# Side-chain swaps in a minibinder for LptC

The surface this binder covers is a patch of strands and loops toward the C-terminal end of LptC, the periplasmic protein of the LPS export ABC transporter, here from an unclassified Gemmatimonadota bacterium. All structures and outcomes below come from computation, and none from experiment.

Target sequence, possibly one domain of the protein: MQVFQQTCDSCDQLMIALKQNMTKEGVRQAYLEADSAFIYETRGHVDLTNIRVTFYSQTGAQTSVLTARGGSYNMRTNVMDARGNVVVVRSDGGRLTTSHLIYDQPRNEVKTDSAYTYVSAEREVQGSGFVSDPSFQNITSRNLRGRAGGFTLPNQ

Starting binder, 63 residues: MERVDIELPKDASDYADPNLVFSTLNEIMEEKGYKAVEFEAEVVKVGGKKYLVILFREIPLNQ

Predicted complex (target, then binder):
């Protein structure tokens, strides 16, 4: 296992090019990548920069990918917080954007209390928060609004 | 704005389910001949019951 030298003023450890499987009961639920991780062992806290989280189905298929400018990870609860241009792209092409998203690994949930937009080939929605599984099969939304239809023009 | 209310089970989420909203709107759009609508949806509690309230209107297609 690689051991990094102390290279940060206020953290216990700095890791570059972090890669971490997130597994529950023997099944990988997600794969976390980050450009850097600032580890604070006393607090059980990790600050992350430029994150990418790949989510998986129970059969191991990739279901969605999250990217963000940064975030944090609570080592004691296994809850991840993503902030800054959060984008989630589903494997079917649906795209969600928000400023802040929480991935609660024990519950296998993604959620936000922030405004979000979701766009796919057939749907355009916005809301002020949601709770969902990482593949967005079981979503619930606060202040849901959007557009249905309108993608087939009469002269096409 | 047109409105439709859907009574929900007592244990349903206090947040709107987009799948229920879209399935409801698609059914209404087919019945009424609407090509596109814009909508707002919210779960409300009235008299101890939960309702999904959907407000919608036809969008003119003018591209």
């Amino acid at each position: 296992m690689q051991v990094f030298q102390q290279t940060c003023d206020s953290c216990d450890q700095l890791m570059i090019a972090l890669k971490q499987n997130m597994t529950k009961e023997g099944v990988r639920q997600a794969y976390l990548e980050a450009d850097s991780a600032f580890i604070y062992e006393t607090r059980g806290h990790v600050d992350l920069t430029n994150i990418r989280v790949t989510f998986y189905s129970q059969t191991g298929a990739q279901t969605s990918v999250l990217t963000a400018r940064g975030g944090s990870y609570n080592m004691r609860t296994n809850v991840m917080d993503a902030r800054g241009n959060v984008v989630v792209v589903r494997s079917d092409g649906g795209r969600l954007t928000t400023s802040h998203l929480i991935y609660d690994q024990p519950r296998n949930e993604v959620k936000t209390d922030s405004a979000y937009t979701y766009v796919s080939a057939e749907r355009e929605v916005q809301g002020s928060g949601f709770v969902s599984d990482p593949s967005f099969q079981n979503i619930t939304s606060r202040n849901l609004r959007g557009r249905a239809g309108g993608f087939t023009l009469p002269n096409q | 704005m047109e409105r439709v209310d859907i009574e929900l089970p007592k244990d349903a989420s206090d947040y709107a389910d987009p799948n229920l909203v879209f399935s409801t709107l698609n059914e209404i759009m087919e019945e009424k001949g609407y090509k596109a609508v814009e909508f707002e949806a919210e779960v409300v509690k009235v008299g101890g019951k939960k309702y999904l309230v959907i407000l919608f209107r036809e969008i003119p297609l003018n591209q």

Residues numbered up to 63 belong to the binder, and those above 100 to the target. The binder's second strand pairs with the target's backbone along L144 to A148, while its first helix and the preceding loop cover neighbouring side chains. Each variant is made from, and compared with, the best design so far, called the reference.

## A16R, D17E and I59T

In the binder's loops, A16 makes a backbone hydrogen bond with S141 and rests on L144, D17 grazes I139, and I59 lies against R147. How do arginine, glutamate and threonine fare here?

Prediction: The variant comes out far behind, with no reliable binding pose. Arginine may crowd the space beside L144, but the swaps cannot be judged separately.

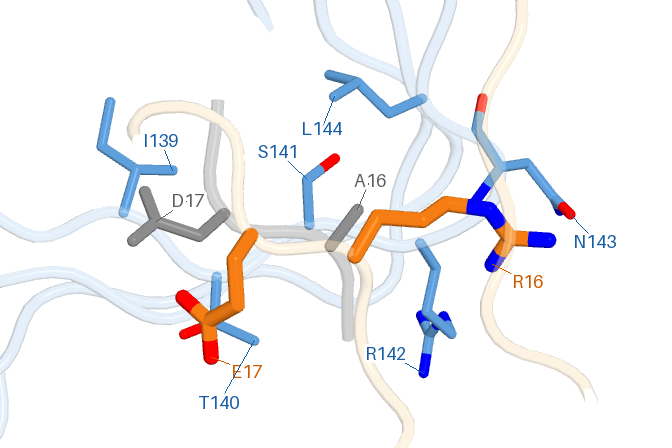
A16R and D17E beside target residues I139 to L144, with old side chains gray, new ones orange and the target's residues blue. These views use one predicted model apiece and draw its polar contacts as dashes; some don't hold up in repeat predictions, and the text doesn't count them.

## A41V

A41, in the second strand, bonds to the backbone of L144 and rests against that residue. What does a branched side chain do?

Prediction: Valine finishes behind. It keeps both contacts, so they do not explain the drop; the space may simply be tight.

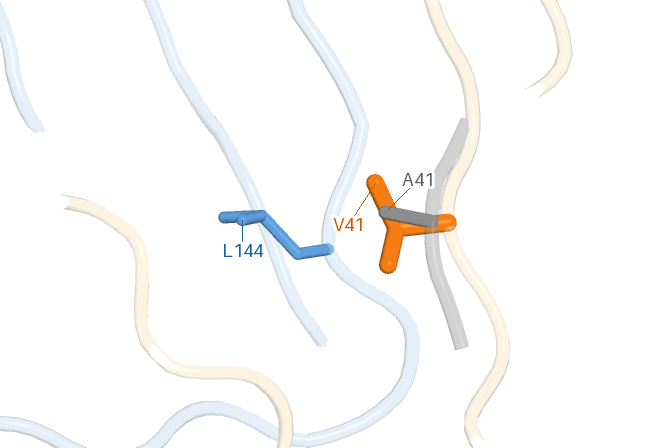
A41V beside target L144.

## Y15S, A16D and M29I

Loop residue Y15 covers T140 to R142 and hydrogen-bonds to R142. A16 meets S141 and L144, and M29 in the helix touches A148. What follows from changing all three?

Prediction: The variant comes out about level. S15 touches only T140 and I29 keeps A148, while S13 and A41 lose packing. New hydrogen bonds from D16 to the backbone of N143 and L144 may offset the losses.

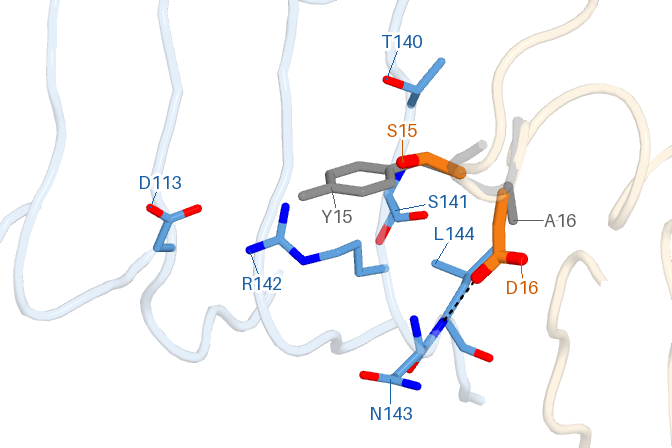
A16D and Y15S with target residues T140 to L144.

## F22W, E38D and I59E

From the helix, F22 contacts R123, V125, R147 and A148. E38 in the strand brushes G146 and R147, and I59 leans on R147. How does the interface take a larger ring and these acidic side chains?

Prediction: This variant falls far behind and has no convincing pose. Tryptophan may be too bulky, though it is not tested alone.

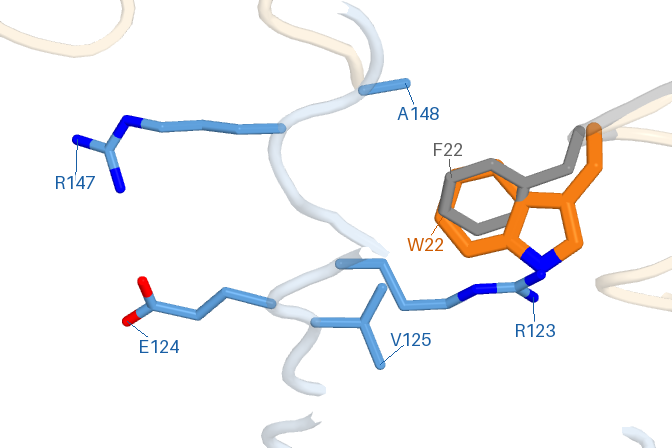
F22W among target R123, V125, R147 and A148.

## E40Q, A41Y and E42D

Along the strand, E40 lies against R145, A41 pairs with L144, and E42 just reaches N143. What happens when this whole stretch changes?

Prediction: It ends up far behind, without a dependable pose. Crowding by tyrosine and loss of the charge beside R145 are both plausible causes.

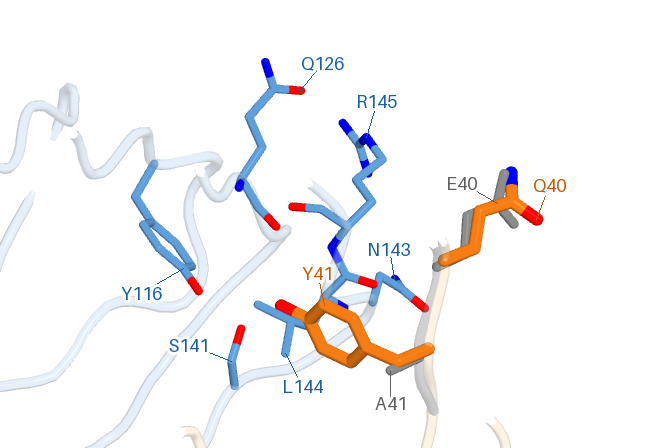
A41Y and E40Q near target N143, L144 and R145, with the variant laid onto the earlier design's pose.

## E38L

E38 makes only glancing contact with G146 and R147. How does leucine compare?

Prediction: Leucine comes out ahead, and E38L enters the reference. L38 settles against R147, probably because an arginine's hydrocarbon stem offers a surface for nonpolar packing.

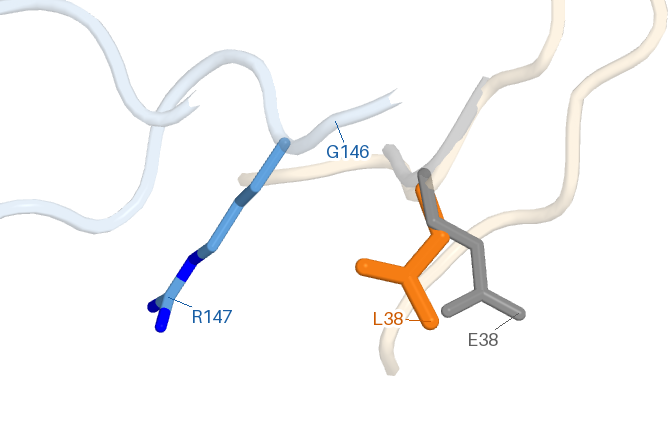
E38L beside target G146 and R147.

## F39H

F39, in the middle of the strand, lies along L144 to R147 and forms a backbone hydrogen bond with G146. What does a smaller, polar ring do?

Prediction: Histidine lands far behind, with no trustworthy pose. The site seems to need phenylalanine's broad nonpolar face.

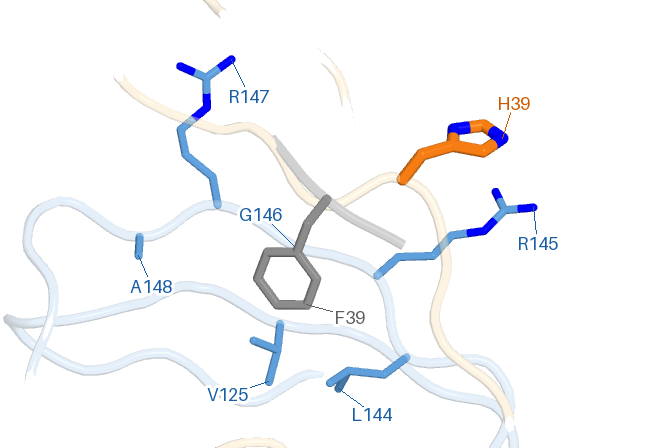
F39H with target V125 and L144 to A148.

## A16G, F22Q and V37L

A16 meets S141 and L144, F22 covers R123, V125 and A148, and V37 in the strand bonds to the backbone of A148. How do these swaps fare together?

Prediction: They put the variant far behind, and its pose is uncertain. Losing the nonpolar ring at 22 is one possible cause among several.

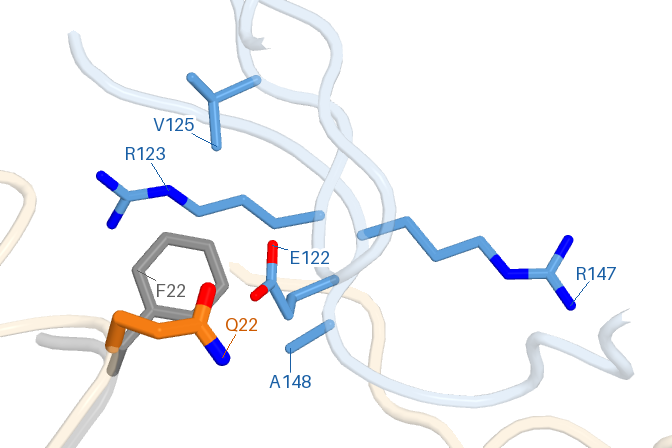
F22Q near target R123, V125 and A148.

## E40L

E40 rests against R145. What does leucine do beside this arginine?

Prediction: The variant drops far behind and finds no reliable pose. Glutamate's negative charge may matter beside R145, so the swap that helps at 38 does not transfer.

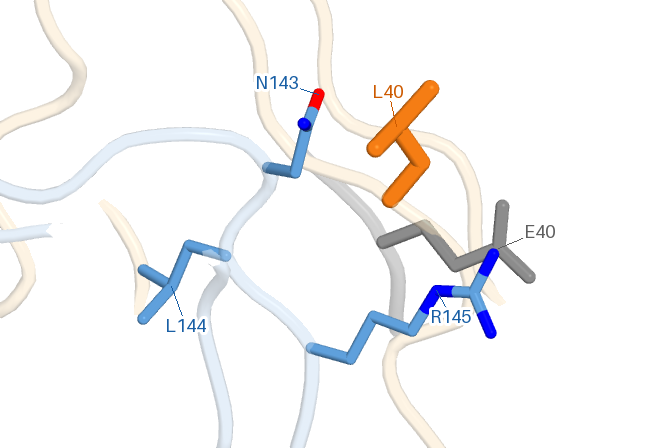
E40L with target N143, L144 and R145.

## P18W, N19Q and F39L

At the start of the helix, P18 touches I139 and L144, and N19 hydrogen-bonds to R123. F39 lies along L144 to R147. What is the net effect of changing them?

Prediction: The variant comes out far behind. W18 reaches widely, adding Y116, Y118, R123 and V125, but Q19 has no lasting contact and L39 only skims R145. The backbone bonds from K35 to G150 and V37 to A148 vanish as L38 bonds to G146. This shifted strand pairing may outweigh the new packing.

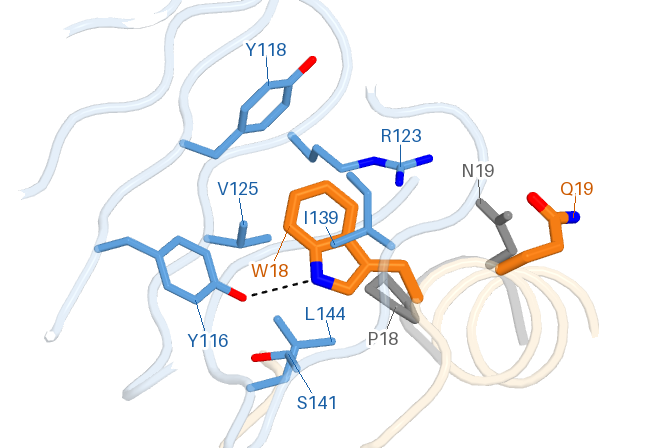
P18W and N19Q near target Y116, Y118, R123, V125, I139 and L144.

## F39S

The ring of F39 spans L144 to R147. How does a small hydroxyl side chain compare?

Prediction: Serine trails far behind, with no credible pose. It could still make the backbone bond in principle, which suggests that the ring's packing is what is missed.

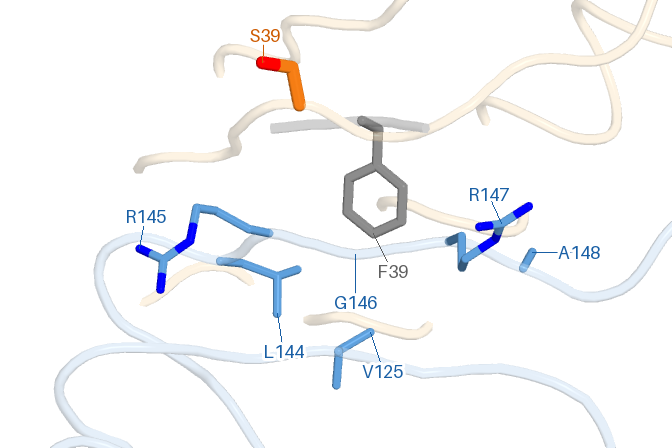
F39S with target V125 and L144 to A148.

## S23E, G33K and L38E

Neither S23 in the helix nor G33 in a loop has lasting contact with the target, while L38 rests on R147. What comes of placing charges at all three?

Prediction: The variant slips behind. E23 and K33 stay clear of the target, E38 only brushes G146 and R147, and Y15 loses its hydrogen bond to R142. Giving up the leucine's packing probably contributes.

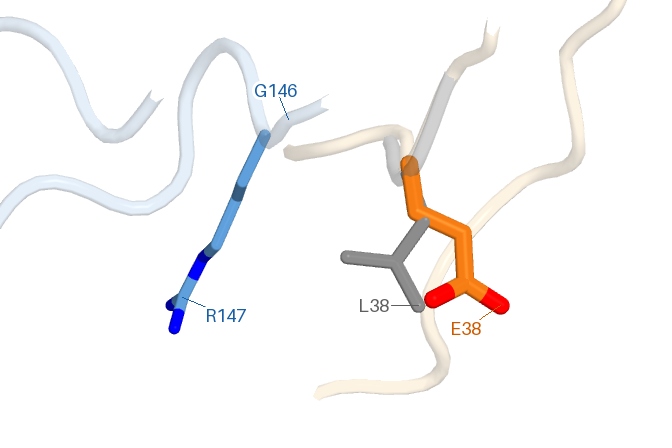
L38E beside target G146 and R147.

## P18F

P18 touches I139 and L144. What does an aromatic ring do here on its own?

Prediction: Phenylalanine comes out ahead and joins the reference. F18 adds contacts with Y116, V125 and S141 and a backbone bond with I139. Nearby, Y15 gains F130 and V131 but loses its bond to R142, and N19 trades R123 for the backbone of Q137. The ring likely fills a nonpolar hollow, and removing proline frees a backbone NH for bonding.

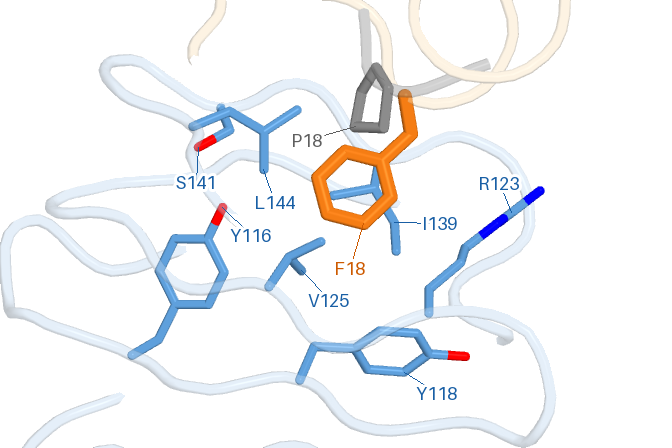
P18F among target Y116, V125, I139, S141 and L144.

## F18L, V37A and E40K

F18 sits among Y116, V125, I139, S141 and L144. V37 pairs with A148, and E40 lies on R145. How do two smaller side chains and a charge reversal fare?

Prediction: The result is far behind. L18 no longer reaches Y116 or V125, K40 leaves R145, and A36 replaces residue 37 as the backbone partner of A148. The strand appears to slip, perhaps because R145 repels lysine.

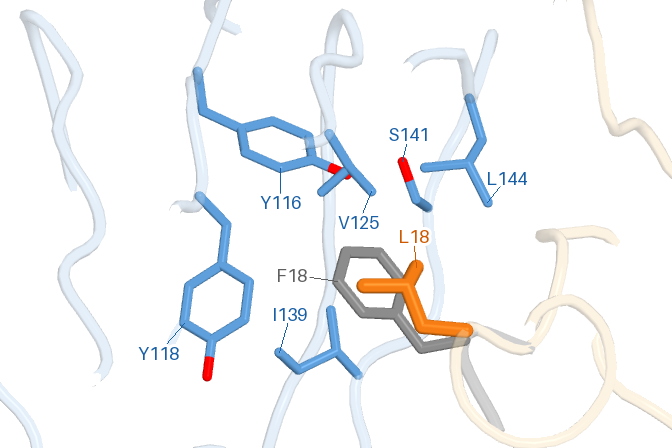
F18L near target Y116, V125, I139 and L144.

## A16L, F18A and E42R

A16 bonds to the backbone of S141, F18 extends to Y116 and V125, and E42 grazes R142 and N143. What happens when bulk moves from 18 to 16 and the charge at 42 flips?

Prediction: The variant is roughly even with the reference. A18 keeps only I139, including the backbone bond, and R42 has no steady partner. L16 now covers N143 and L144, and F22 also reaches L144, which may compensate for the missing ring.

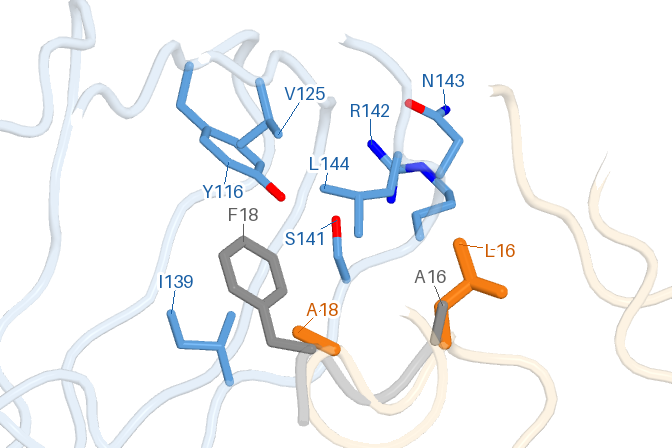
F18A and A16L with target Y116, V125 and I139 to L144.

## E42N

E42 sits at the fringe of R142 and N143. How does a shorter, neutral amide compare?

Prediction: Asparagine moves ahead, making this the new reference. N42 hydrogen-bonds to the backbone of N143, so its length and ability to donate a hydrogen bond probably suit this spot.

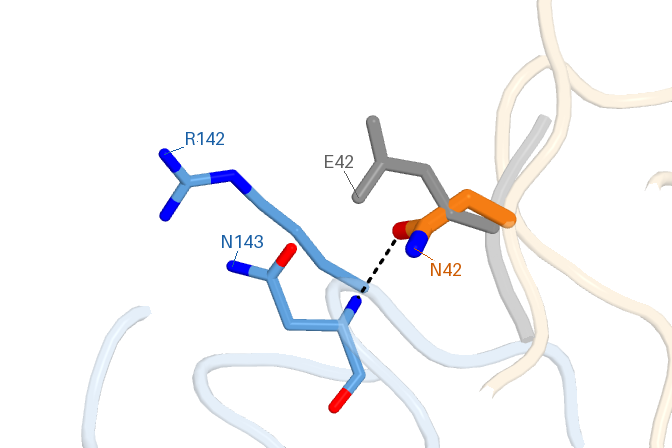
E42N beside target R142 and N143.

## F39W

In this reference, F39 contacts V125 and L144 to A148. What does a larger aromatic do?

Prediction: Tryptophan comes out behind. It keeps most of the packing and adds a hydrogen bond to the backbone of G146, but both it and F22 lose A148. The bigger ring may disturb a close fit.

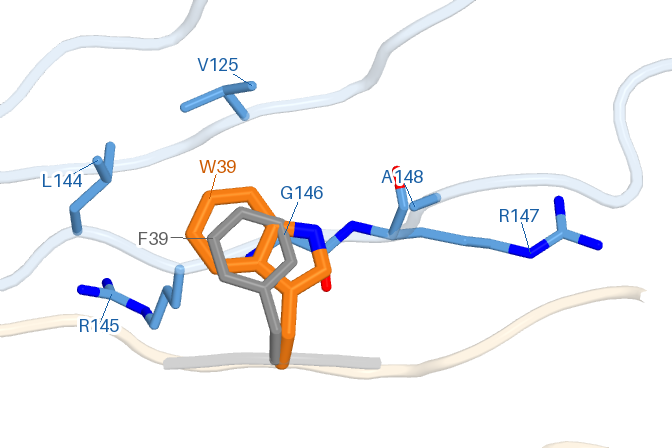
F39W with target V125 and L144 to A148.

## Y15R, A36K and L38E

Y15 covers F130, V131 and T140 to R142. Loop residue A36 touches G149, and L38 rests on R147. How do three charged replacements fare?

Prediction: The variant comes out ahead, and all three swaps carry forward. R15 lies on V131, T140 and S141 and hydrogen-bonds to T140. K36 contacts R147 and G149, perhaps replacing the packing that E38 gives up. The gain comes despite like charges meeting, R15 near R142 and K36 near R147, and no single swap can be credited.

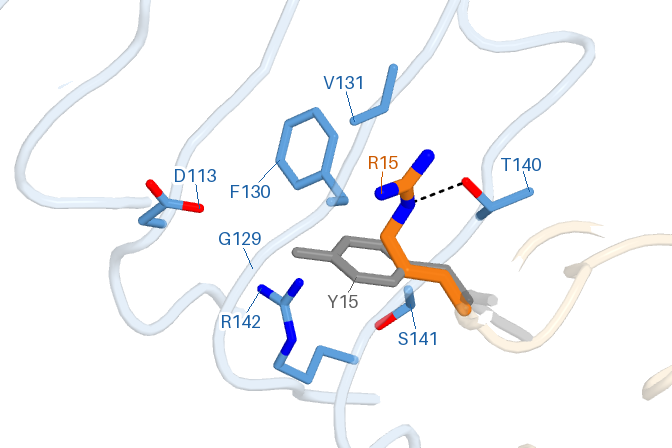
Y15R near target F130, V131 and T140 to R142.

## A16G, F22M and A41M

A16 and A41 both rest on L144 and bond to the target's backbone, while F22 covers R123 and V125. What do glycine and two methionines do?

Prediction: This variant finishes far behind. The backbone bonds persist and M41 still touches L144, but G16 loses L144 and M22 loses V125. Thinner nonpolar packing, possibly with crowding at 41, may explain the drop.

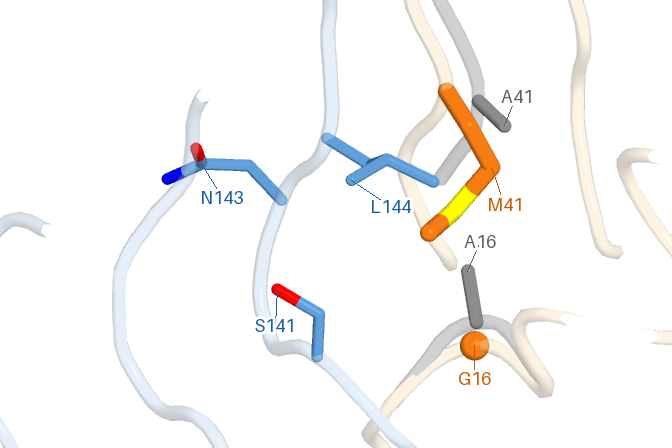
A16G and A41M with target S141, N143 and L144.

## The final design

The best design is the variant made with Y15R, A36K and L38E, which comes out far ahead of the start in the prediction, with a confidently modelled interface. Its net swaps are Y15R, P18F, A36K and E42N, since position 38 is glutamate again. The N42 bond to N143 is not among its modelled contacts.

Final sequence: MERVDIELPKDASDRADFNLVFSTLNEIMEEKGYKKVEFEANVVKVGGKKYLVILFREIPLNQ

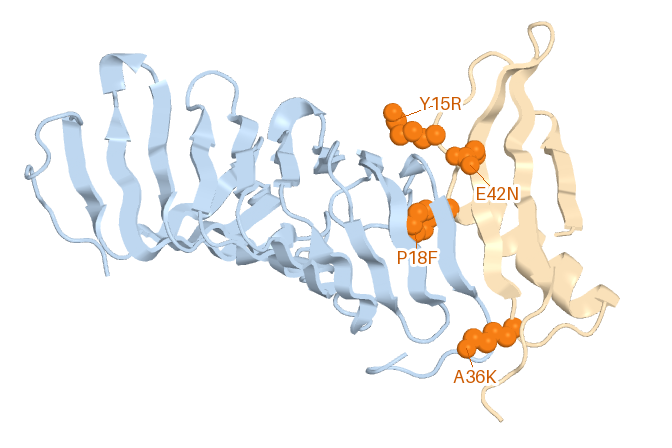
The whole final complex, with the target pale blue, the binder pale orange and side chains that differ from the start as orange spheres.

## What this target wants

The predictions favor a binder that keeps its backbone pairing: 41 with L144, 39 with G146, 37 with A148 and 35 with G150, supported by 16 with S141 and 18 with I139. Along the strand, they favor phenylalanine at 39, glutamate at 40 beside R145, alanine at 41 and asparagine at 42.

They also favor nonpolar cover for V125, I139 and L144. Phenylalanine at 18 supplies it, although a variant with alanine there and leucine at 16 holds level. Phenylalanine is the safer choice at 22, where replacements are tested only in combination. At the margins, R147 appears to suit a long side chain lying against it, from 38 or 36, and arginine is accommodated at 15.

The predictions argue against smaller, polar or bulkier replacements at 39, losing the acid at 40, enlarging 41, and combinations that shift the strand pairing.